The target is a YgjP-like metallopeptidase domain-containing protein from Thermococcaceae. The site is a largely helical surface with a hydrophobic patch bordered by charged side chains, and the binder is a 119-residue nanobody.

Target sequence: MLEDLLEHAKDILGYQRPVKVRIRPLKMSIARVSFKYGTITLDPAVLNLEEEEMFYILIHELAHLKAETSYHSSSFWREVEKVFPGERAKEIEDRIMTKLQRNMV

Starting nanobody: QVQLQESGGGLVQAGGSLRLSCAASGYTSGITTMGWYRQAPGKEREFVAAIFVYGIKDYADSVKGRFTISRDNAKNTVYLQMNSLKPEDTAVYYCAARVTIGDDIPEYWGQGTQVTVSS

Predicted structure:
């Protein structure tokens, strides 16, 4: 499931570079990205979310890689909005943060 | 480059059901998402449901469990099955499609179909 969701996210964002996903406990957030290694790290709690919520997280992290920024800049949101309209993206993000009582990044 | 035609709206008593349809034509191969929004008089338009080309579905909390979105790929048509309708579901329902064109994701809208739920 997670690998299929990643491939869908890469396809829709047009991100051709290799991306590795790791599952590791995180203290400050539920996801993070390494620009040097092209790695997305997810807290294990992410695996208990709904399919569209996991997909959103992968889109969110992949948007950081695609836009080459750790900030939620306009270029970052442009990538996210290819998949989730801006208001919907924020609603999904709020739902995730409420479920997990944790910050996204 | 994408045209959307809604149908299936109408008047129904509370507790009833309706099925909305949205047929897409034109440049349909680039569609990544199709979905539904609604607007009641004096209110802002709000998200109802969406389906991605990969089959992932997303619903507003207010309709989850009552509404079901589905897609017929062969017909480029999306359906919204609306069960257990309430007067607060009364609105104009708009079909929307998001289309990938290069780095842009333009959004196309239908003309809307009226749904009225009487108590």
């Amino acid at each position: 499931m997670l690998e299929d969701l990643l491939e869908h996210a890469k396809d829709i964002l047009g991100y051709q570079r290799p991306v590795k996903v790791r599952i590791r406990p995180l203290k400050m957030s539920i996801a993070r990205v390494s620009f040097k290694y092209g790695t997305i790290t997810l807290d294990p709690a992410v695996l208990n979310l709904e399919e569209e919520e996991m997909f959103y997280i992968l889109i969110h992290e992949l948007a950081h890689l695609k836009a080459e920024t750790s900030y939620h800049s306009s270029s970052f949101w442009r990538e996210v909005e290819k998949v989730f309209p801006g208001e919907r993206a924020k609603e999904i993000e709020d739902r995730i943060m409420t479920k997990l009582q944790r910050n996204m990044v | 480059q994408v045209q959307l035609q809604e149908s299936g709206g109408g008047l129904v008593q509370a507790g009833g059901s309706l099925r909305l349809s949205c047929a897409a034509s034109g440049y349909t191969s680039g569609i990544t998402t199709m979905g539904w929004y609604r607007q009641a008089p004096g209110k802002e338009r709000e998200f109802v449901a969406a389906i991605f080309v990969y089959g992932i579905k997303d619903y507003a909390d207010s309709v989850k469990g009552r509404f079901t979105i589905s897609r017929d790929n062969a017909k480029n048509t999306v359906y919204l099955q609306m069960n257990s309708l309430k007067p607060e579901d009364t609105a104009v329902y708009y079909c929307a499609a998001r289309v990938t064109i290069g780095d842009d994701i333009p959004e196309y809208w239908g003309q809307g179909t009226q749904v009225t739920v009487s108590s």

Every structure and every effect on binding described here is predicted by computation, not measured. Numbering runs sequentially along each chain and follows no antibody scheme.

At the start, the nanobody's CDR2 lies across target Leu5, Ile12, Phe55, Val83 and Phe84. Framework residues meet target Glu52, Arg88 and Arg95, while CDR3 reaches target Glu81, Lys82 and Pro85. Each round mutates the best design so far and is compared with it.

## Round 1: Tyr54 to Arg

Binder Tyr54, in CDR2, rests against target His8 and Ile12 and hydrogen-bonds to Asp11. With Arg in its place, the design ranks worse. No reliable binding mode emerges, so the reason is an inference: a possible charge pair with Asp11 may not repay the loss of the ring.

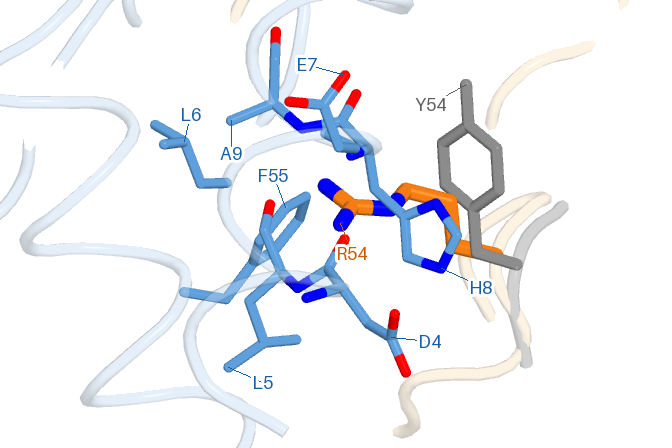
Tyr54 to Arg overlaid on the earlier pose, with the old side chain in gray, the new one in orange, and target residues including Leu5, His8 and Phe55 in blue. These views use one predicted model apiece and draw its polar contacts as dashes; a bond that most other predictions lack is treated as absent in the text.

## Round 2: Tyr54 to Lys

The same tyrosine, beside target His8, Asp11 and Ile12, becomes Lys. The mutation is predicted to be deleterious. The nanobody's placement is uncertain, but a flexible, charged chain probably covers this helix less well than a flat ring.

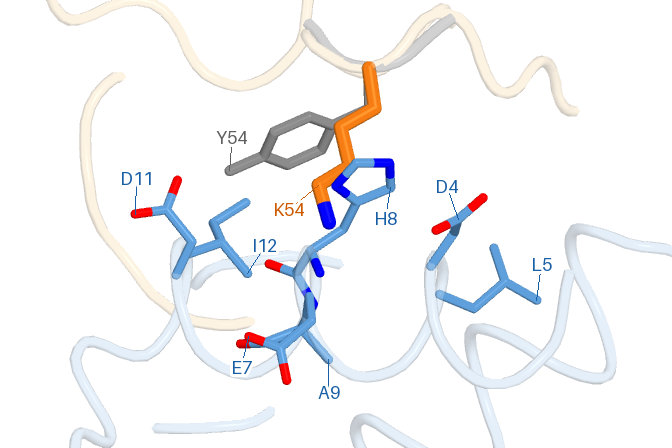
Tyr54 to Lys on the earlier pose, near target His8, Asp11 and Ile12.

## Round 3: Phe52 to Trp, Tyr54 to Arg

Binder Phe52, which sits in CDR2 against target Phe55, Val83 and Phe84, grows to Trp, while Tyr54 again becomes Arg. The modelled interface deteriorates and is no longer well defined. Arg54 is already unfavorable alone, so this says little about Trp52.

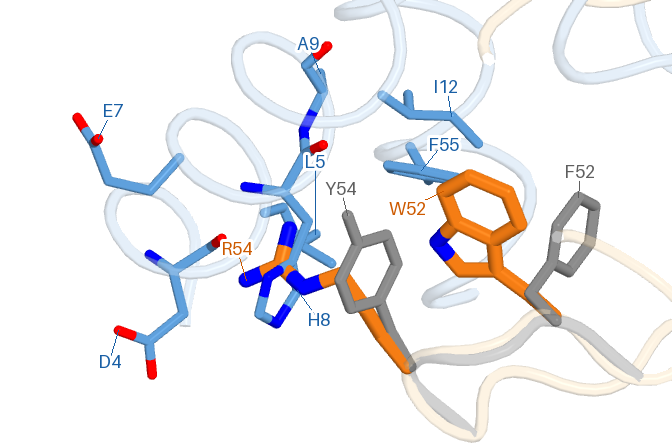
Phe52 to Trp and Tyr54 to Arg on the earlier pose, with target His8, Ile12 and Phe55.

## Round 4: Asp58 to Gln

Binder Asp58, in CDR2, forms a salt bridge with target Arg88 but also lies near the like charge of target Glu52. Replacing it with Gln ranks worse and leaves the docking uncertain. Losing the bridge presumably costs more than relieving the repulsion gains.

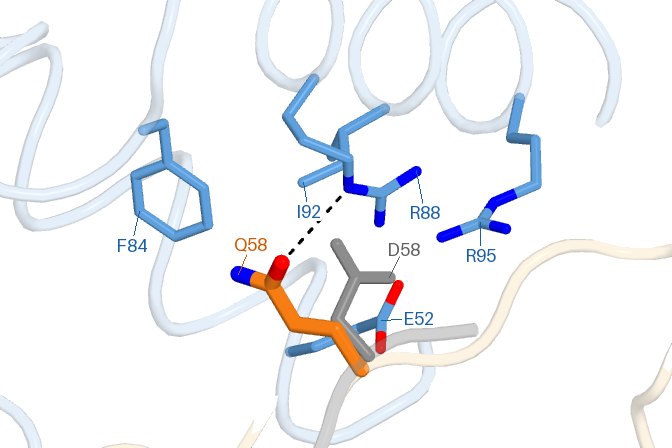
Asp58 to Gln, with target Glu52, Arg88 and Arg95.

## Round 5: Asp58 to Tyr

Tyr now replaces the aspartate that pairs with target Arg88. The predicted effect is deleterious, with no dependable geometry to inspect. An aromatic ring can stack on arginine, but here that seems a poor substitute for a negative charge.

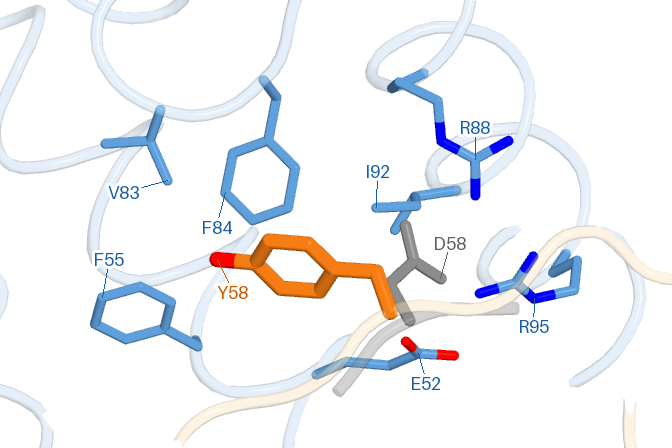
Asp58 to Tyr among target Glu52, Phe55, Phe84 and Arg88.

## Round 6: Thr33 to Val

In CDR1, binder Thr33 only grazes target Val83, and Val swaps its hydroxyl for a methyl. The modelled interface improves, and Val33 is carried forward. The valine makes no persistent target contact, although binder Asp58 now leans on target Glu52. These contacts do not explain the gain, which may come from how the loops are supported.

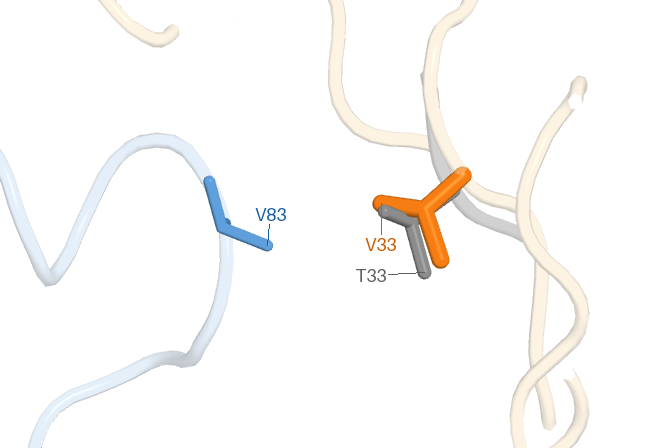
Thr33 to Val beside target Val83.

## Round 7: Arg98 to Met, Gly102 to His

Both mutations fall in CDR3. Binder Arg98 hydrogen-bonds to the backbone of target Glu81 and lies against Pro85, whereas binder Gly102 has no regular partner. With Met and His in their places, the design ranks far worse and finds no clear orientation. Met cannot donate that hydrogen bond, and His may restrict the loop, so either could be responsible.

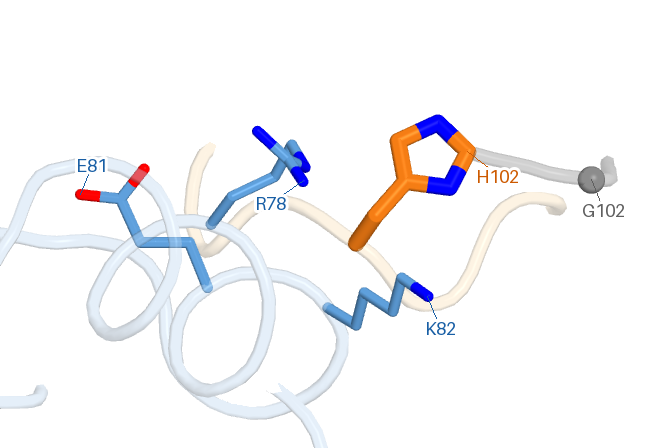
Gly102 to His on the earlier pose, near target Arg78, Glu81 and Lys82.

## Round 8: Tyr54 to Arg

This mutation returns in the Val33 background, where binder Tyr54 contacts target His8, Asp11 and Ile12 and keeps its hydrogen bond. The modelled interface deteriorates sharply. No trustworthy complex results, suggesting that Val33 does not make the ring dispensable.

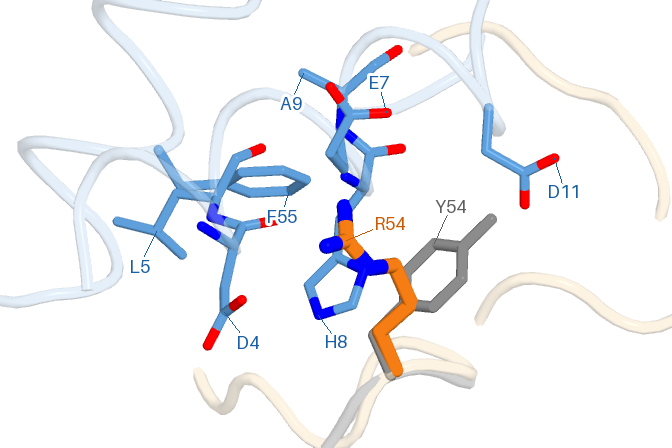
Tyr54 to Arg on the earlier pose, beside target His8, Asp11 and Phe55.

## Round 9: Asp58 to Gly, Tyr59 to Arg

Binder Asp58, now bridging to target Arg88 and Arg95, becomes Gly. Its CDR2 neighbor Tyr59, whose backbone hydrogen-bonds to target Arg88, becomes Arg. The pair is predicted to be strongly deleterious, and the new contacts are unresolved. Removing an acid and adding a base beside these arginines plausibly turns attraction into repulsion.

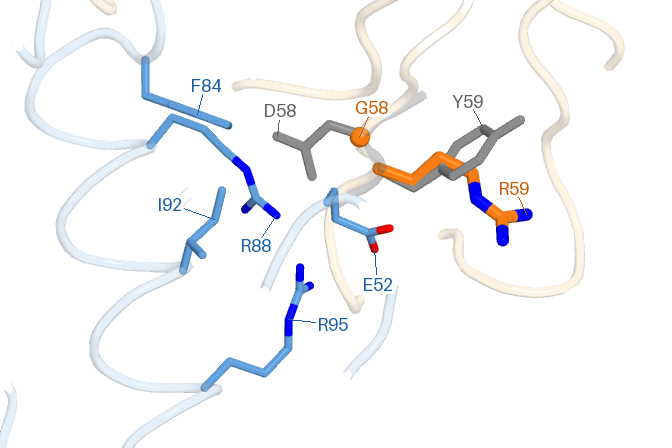
Asp58 to Gly and Tyr59 to Arg on the earlier pose, with target Glu52, Arg88 and Arg95.

## Round 10: Phe52 to Val, Ile105 to Asp

Val replaces binder Phe52 against target Phe55, Val83 and Phe84, and Asp replaces CDR3's Ile105 against target Lys82. This variant ranks far worse, with no convincing placement. Both mutations remove hydrophobic surface, which a possible pairing with Lys82 apparently cannot offset, but their shares cannot be separated.

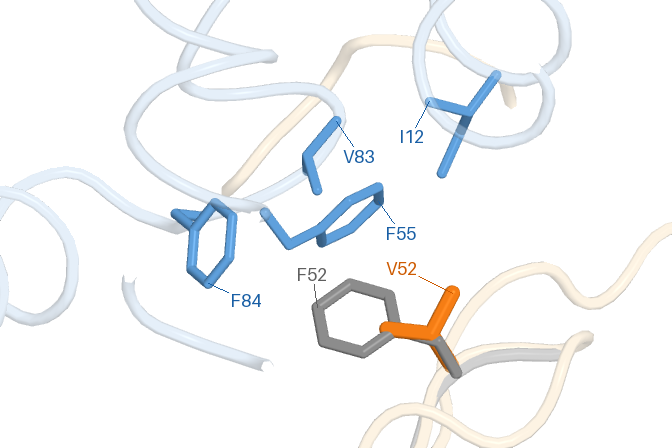
Phe52 to Val on the earlier pose, among target Ile12, Phe55, Val83 and Phe84.

## Round 11: Tyr54 to Phe, Tyr59 to Val

Binder Tyr54 loses the hydroxyl it offers target Asp11, and binder Tyr59, bonded through its backbone to target Arg88, becomes Val. The combination is predicted to be neutral and is not kept. Phe54 nestles against target His8, Ile12 and Phe55, while Val59 just brushes target Arg88 and Arg95. Unless the mutations offset each other, the ring at position 54 matters more than its hydrogen bond.

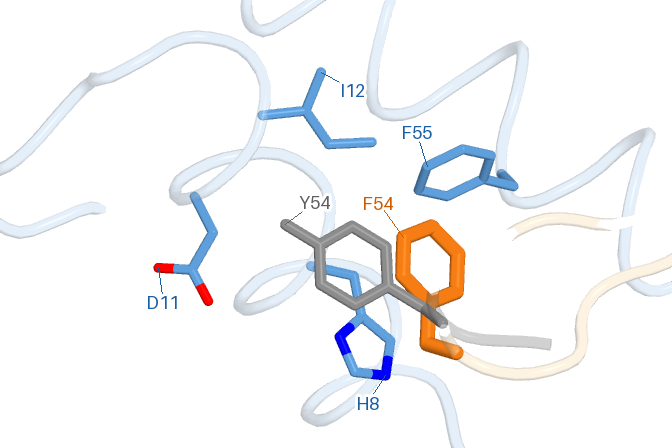
Tyr54 to Phe, with target His8, Asp11, Ile12 and Phe55.

## Round 12: Ile56 to Leu

Binder Ile56, in CDR2, fits against target Leu5, Glu52 and Phe55. With its isomer Leu, the modelled interface deteriorates and the binding mode becomes doubtful. Since size and hydrophobicity hardly change, the position of the branch probably matters.

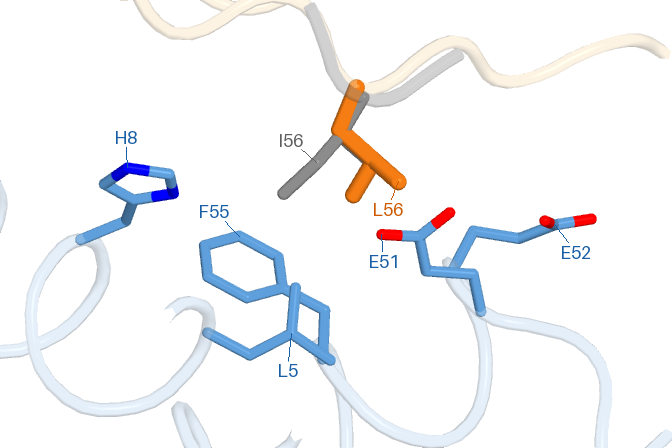
Ile56 to Leu near target Leu5, Glu51, Glu52 and Phe55.

## Round 13: Tyr54 to Arg, Arg98 to Leu

Arg replaces binder Tyr54 beside target His8, Asp11 and Ile12, while Leu replaces binder Arg98 beside target Glu81 and Pro85. The result ranks far worse and cannot be placed reliably. Arg54 alone could account for that, leaving the contribution of Leu98 unclear.

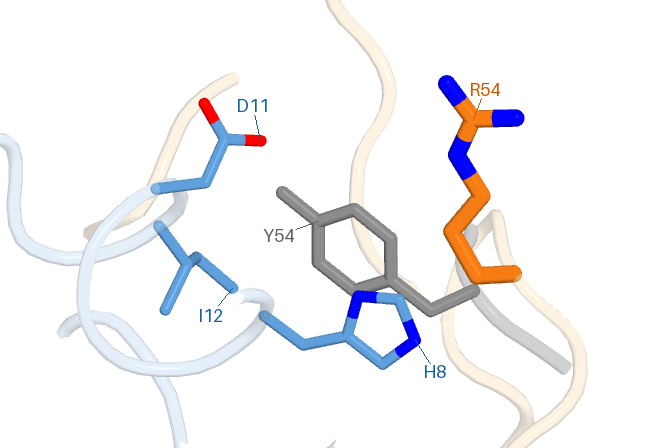
Tyr54 to Arg on the earlier pose, with target His8, Asp11 and Ile12.

## Round 14: Arg98 to Glu

This mutation reverses the charge of the binder residue that bonds to the backbone of target Glu81. It is predicted to be strongly deleterious, and no settled arrangement appears. Glu cannot donate to a backbone carbonyl and may also be repelled by the Glu81 side chain.

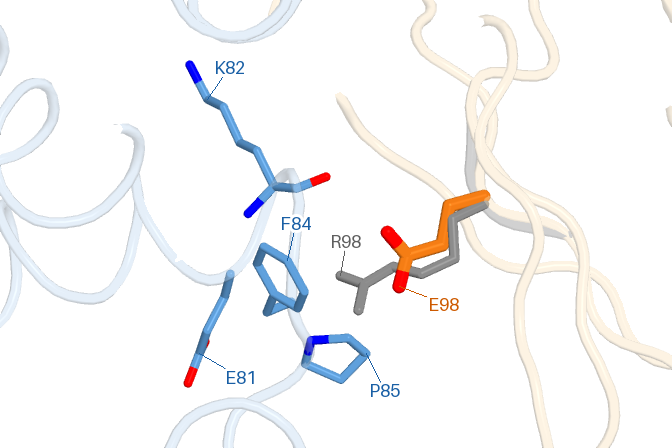
Arg98 to Glu on the earlier pose, near target Glu81, Lys82 and Pro85.

## Round 15: Thr100 to Lys

Binder Thr100, in CDR3, has no lasting contact with the target. With Lys there, the design ranks better and becomes the best design so far. Lys100 hydrogen-bonds to the backbone of target Ile12, probably because it reaches farther than Thr.

Other shifts may contribute. Binder Phe52 now touches target Ile12, and binder Asp103 forms a salt bridge with target Lys66. Binder Tyr54 gives up its packing against target Asp11 but gains a hydrogen bond to the backbone of target His8.

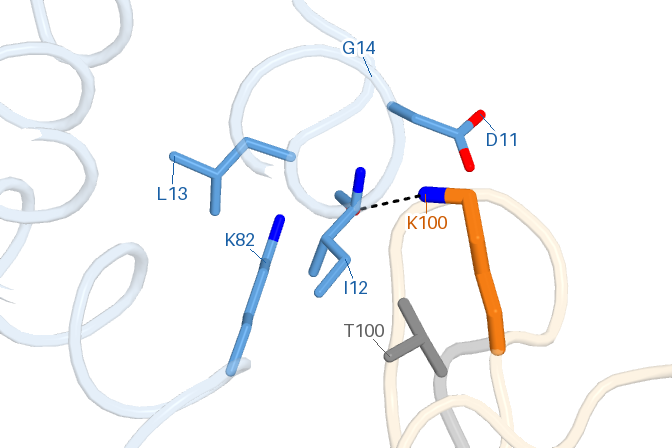
Thr100 to Lys beside target Asp11, Ile12, Leu13 and Gly14.

## Round 16: Thr32 to Val, Val53 to Lys

Neither binder Thr32 in CDR1 nor Val53 in CDR2 consistently touches the target. When they become Val and Lys respectively, the modelled interface improves, and both are kept. Val32 rests on target Ile12, Lys53 forms a salt bridge with target Asp11, and binder Tyr54 regains its packing there. Each new side chain suits its partner, so either or both may supply the gain.

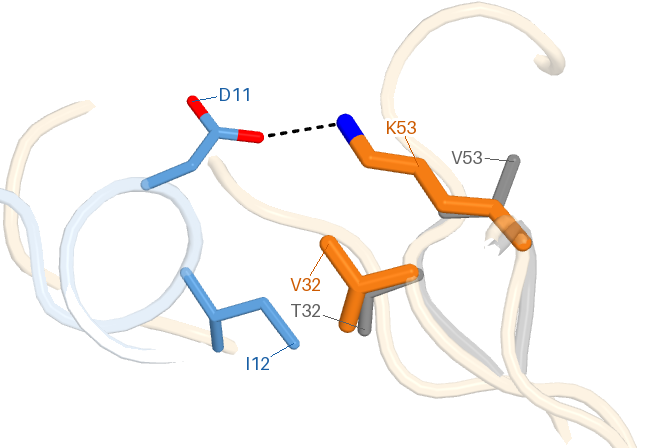
Thr32 to Val and Val53 to Lys, with target Asp11 and Ile12.

## Round 17: Arg98 to Leu

Binder Arg98, still engaging target Glu81 and Pro85, becomes Leu with no accompanying mutation. The variant ranks far worse, and its docking is ambiguous. Leu could in principle lie against proline, so the missing reach, charge or hydrogen bond is the likelier problem.

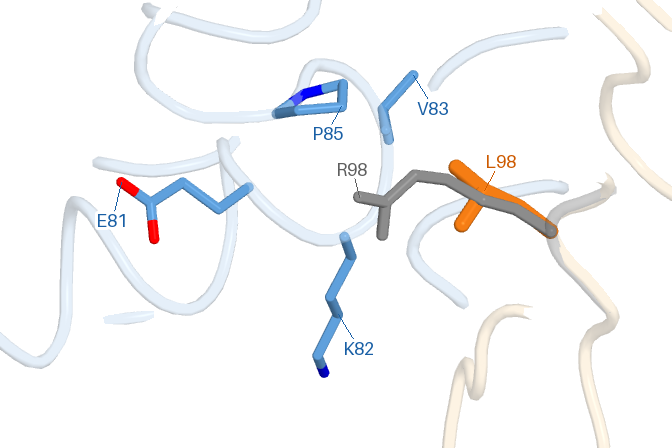
Arg98 to Leu on the earlier pose, beside target Glu81 and Pro85.

## Round 18: Arg98 to Trp

Trp takes the place of the same arginine at target Glu81 and Pro85. The modelled interface deteriorates severely, leaving no contacts that can be trusted. Trp has a hydrogen-bond donor, but its rigid, uncharged ring probably cannot present it as arginine does.

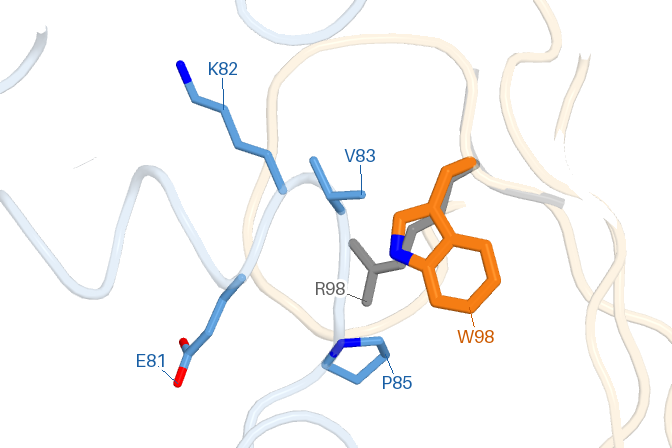
Arg98 to Trp on the earlier pose, with target Glu81, Lys82, Val83 and Pro85.

## Round 19: Asp58 to Thr

Binder Asp58, touching target Glu52 and paired with target Arg88, becomes Thr. The mutation is predicted to be strongly deleterious. Thr58 keeps the Glu52 contact but loses the salt bridge, the likely main cost given the other substitutions here. Binder Asp61 also approaches the like charge of target Glu91, and a new hydrogen bond from binder Arg98 to the backbone of target Lys82 apparently does not compensate.

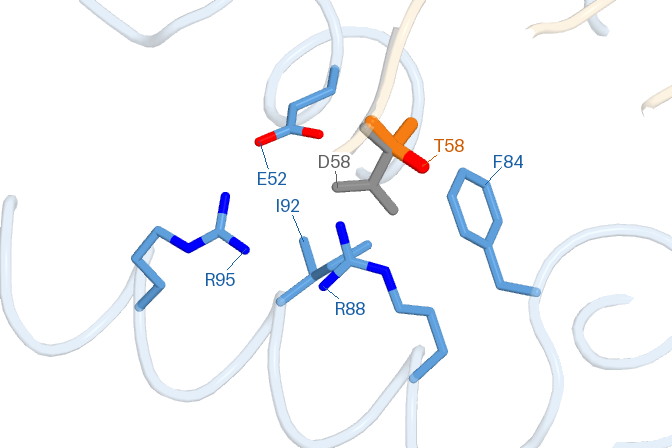
Asp58 to Thr near target Glu52, Arg88 and Arg95.

## The best design and what the target favors

The best design overall comes from round 16: QVQLQESGGGLVQAGGSLRLSCAASGYTSGIVVMGWYRQAPGKEREFVAAIFKYGIKDYADSVKGRFTISRDNAKNTVYLQMNSLKPEDTAVYYCAARVKIGDDIPEYWGQGTQVTVSS

It carries Thr32 to Val, Thr33 to Val, Val53 to Lys and Thr100 to Lys. It ranks far better than the start, although its predicted interface is only moderately certain.

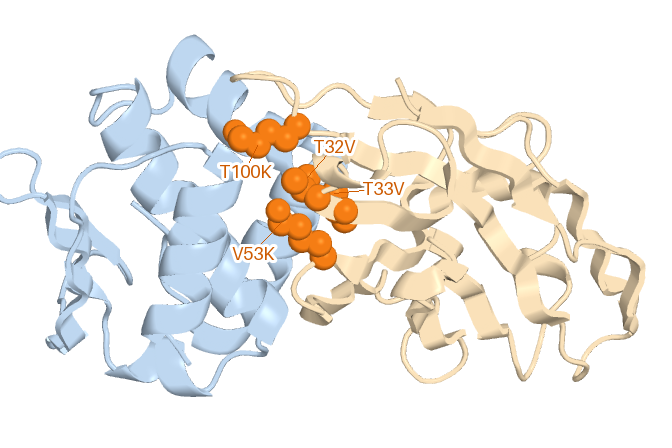
The final complex, with the target in pale blue, the binder in pale orange and the side chains that differ from the start as orange spheres.

The predictions favor a hydrophobic CDR2 center over the target's patch around Ile12, Phe55 and Phe84. That means an aromatic ring at binder position 54, where Phe appears tolerated, and Ile in preference to Leu at 56. Binder Phe52 also looks worth keeping, though it is never mutated alone.

Around that center, they favor binder Asp58 facing target Arg88, and binder Arg98 reaching the backbone of target Glu81. Every variant that replaces either ranks worse. The gains come from binder positions that initially make little contact: Lys at 100, Val at 33, and Val at 32 together with Lys at 53.

The changes to avoid, by these predictions, are removing the acid at binder position 58, putting a hydrophobic or acidic residue at 98, and trading the ring at 54 for a positive charge. Target Asp11 seems better approached by a lysine at binder position 53, which leaves the neighboring ring in place.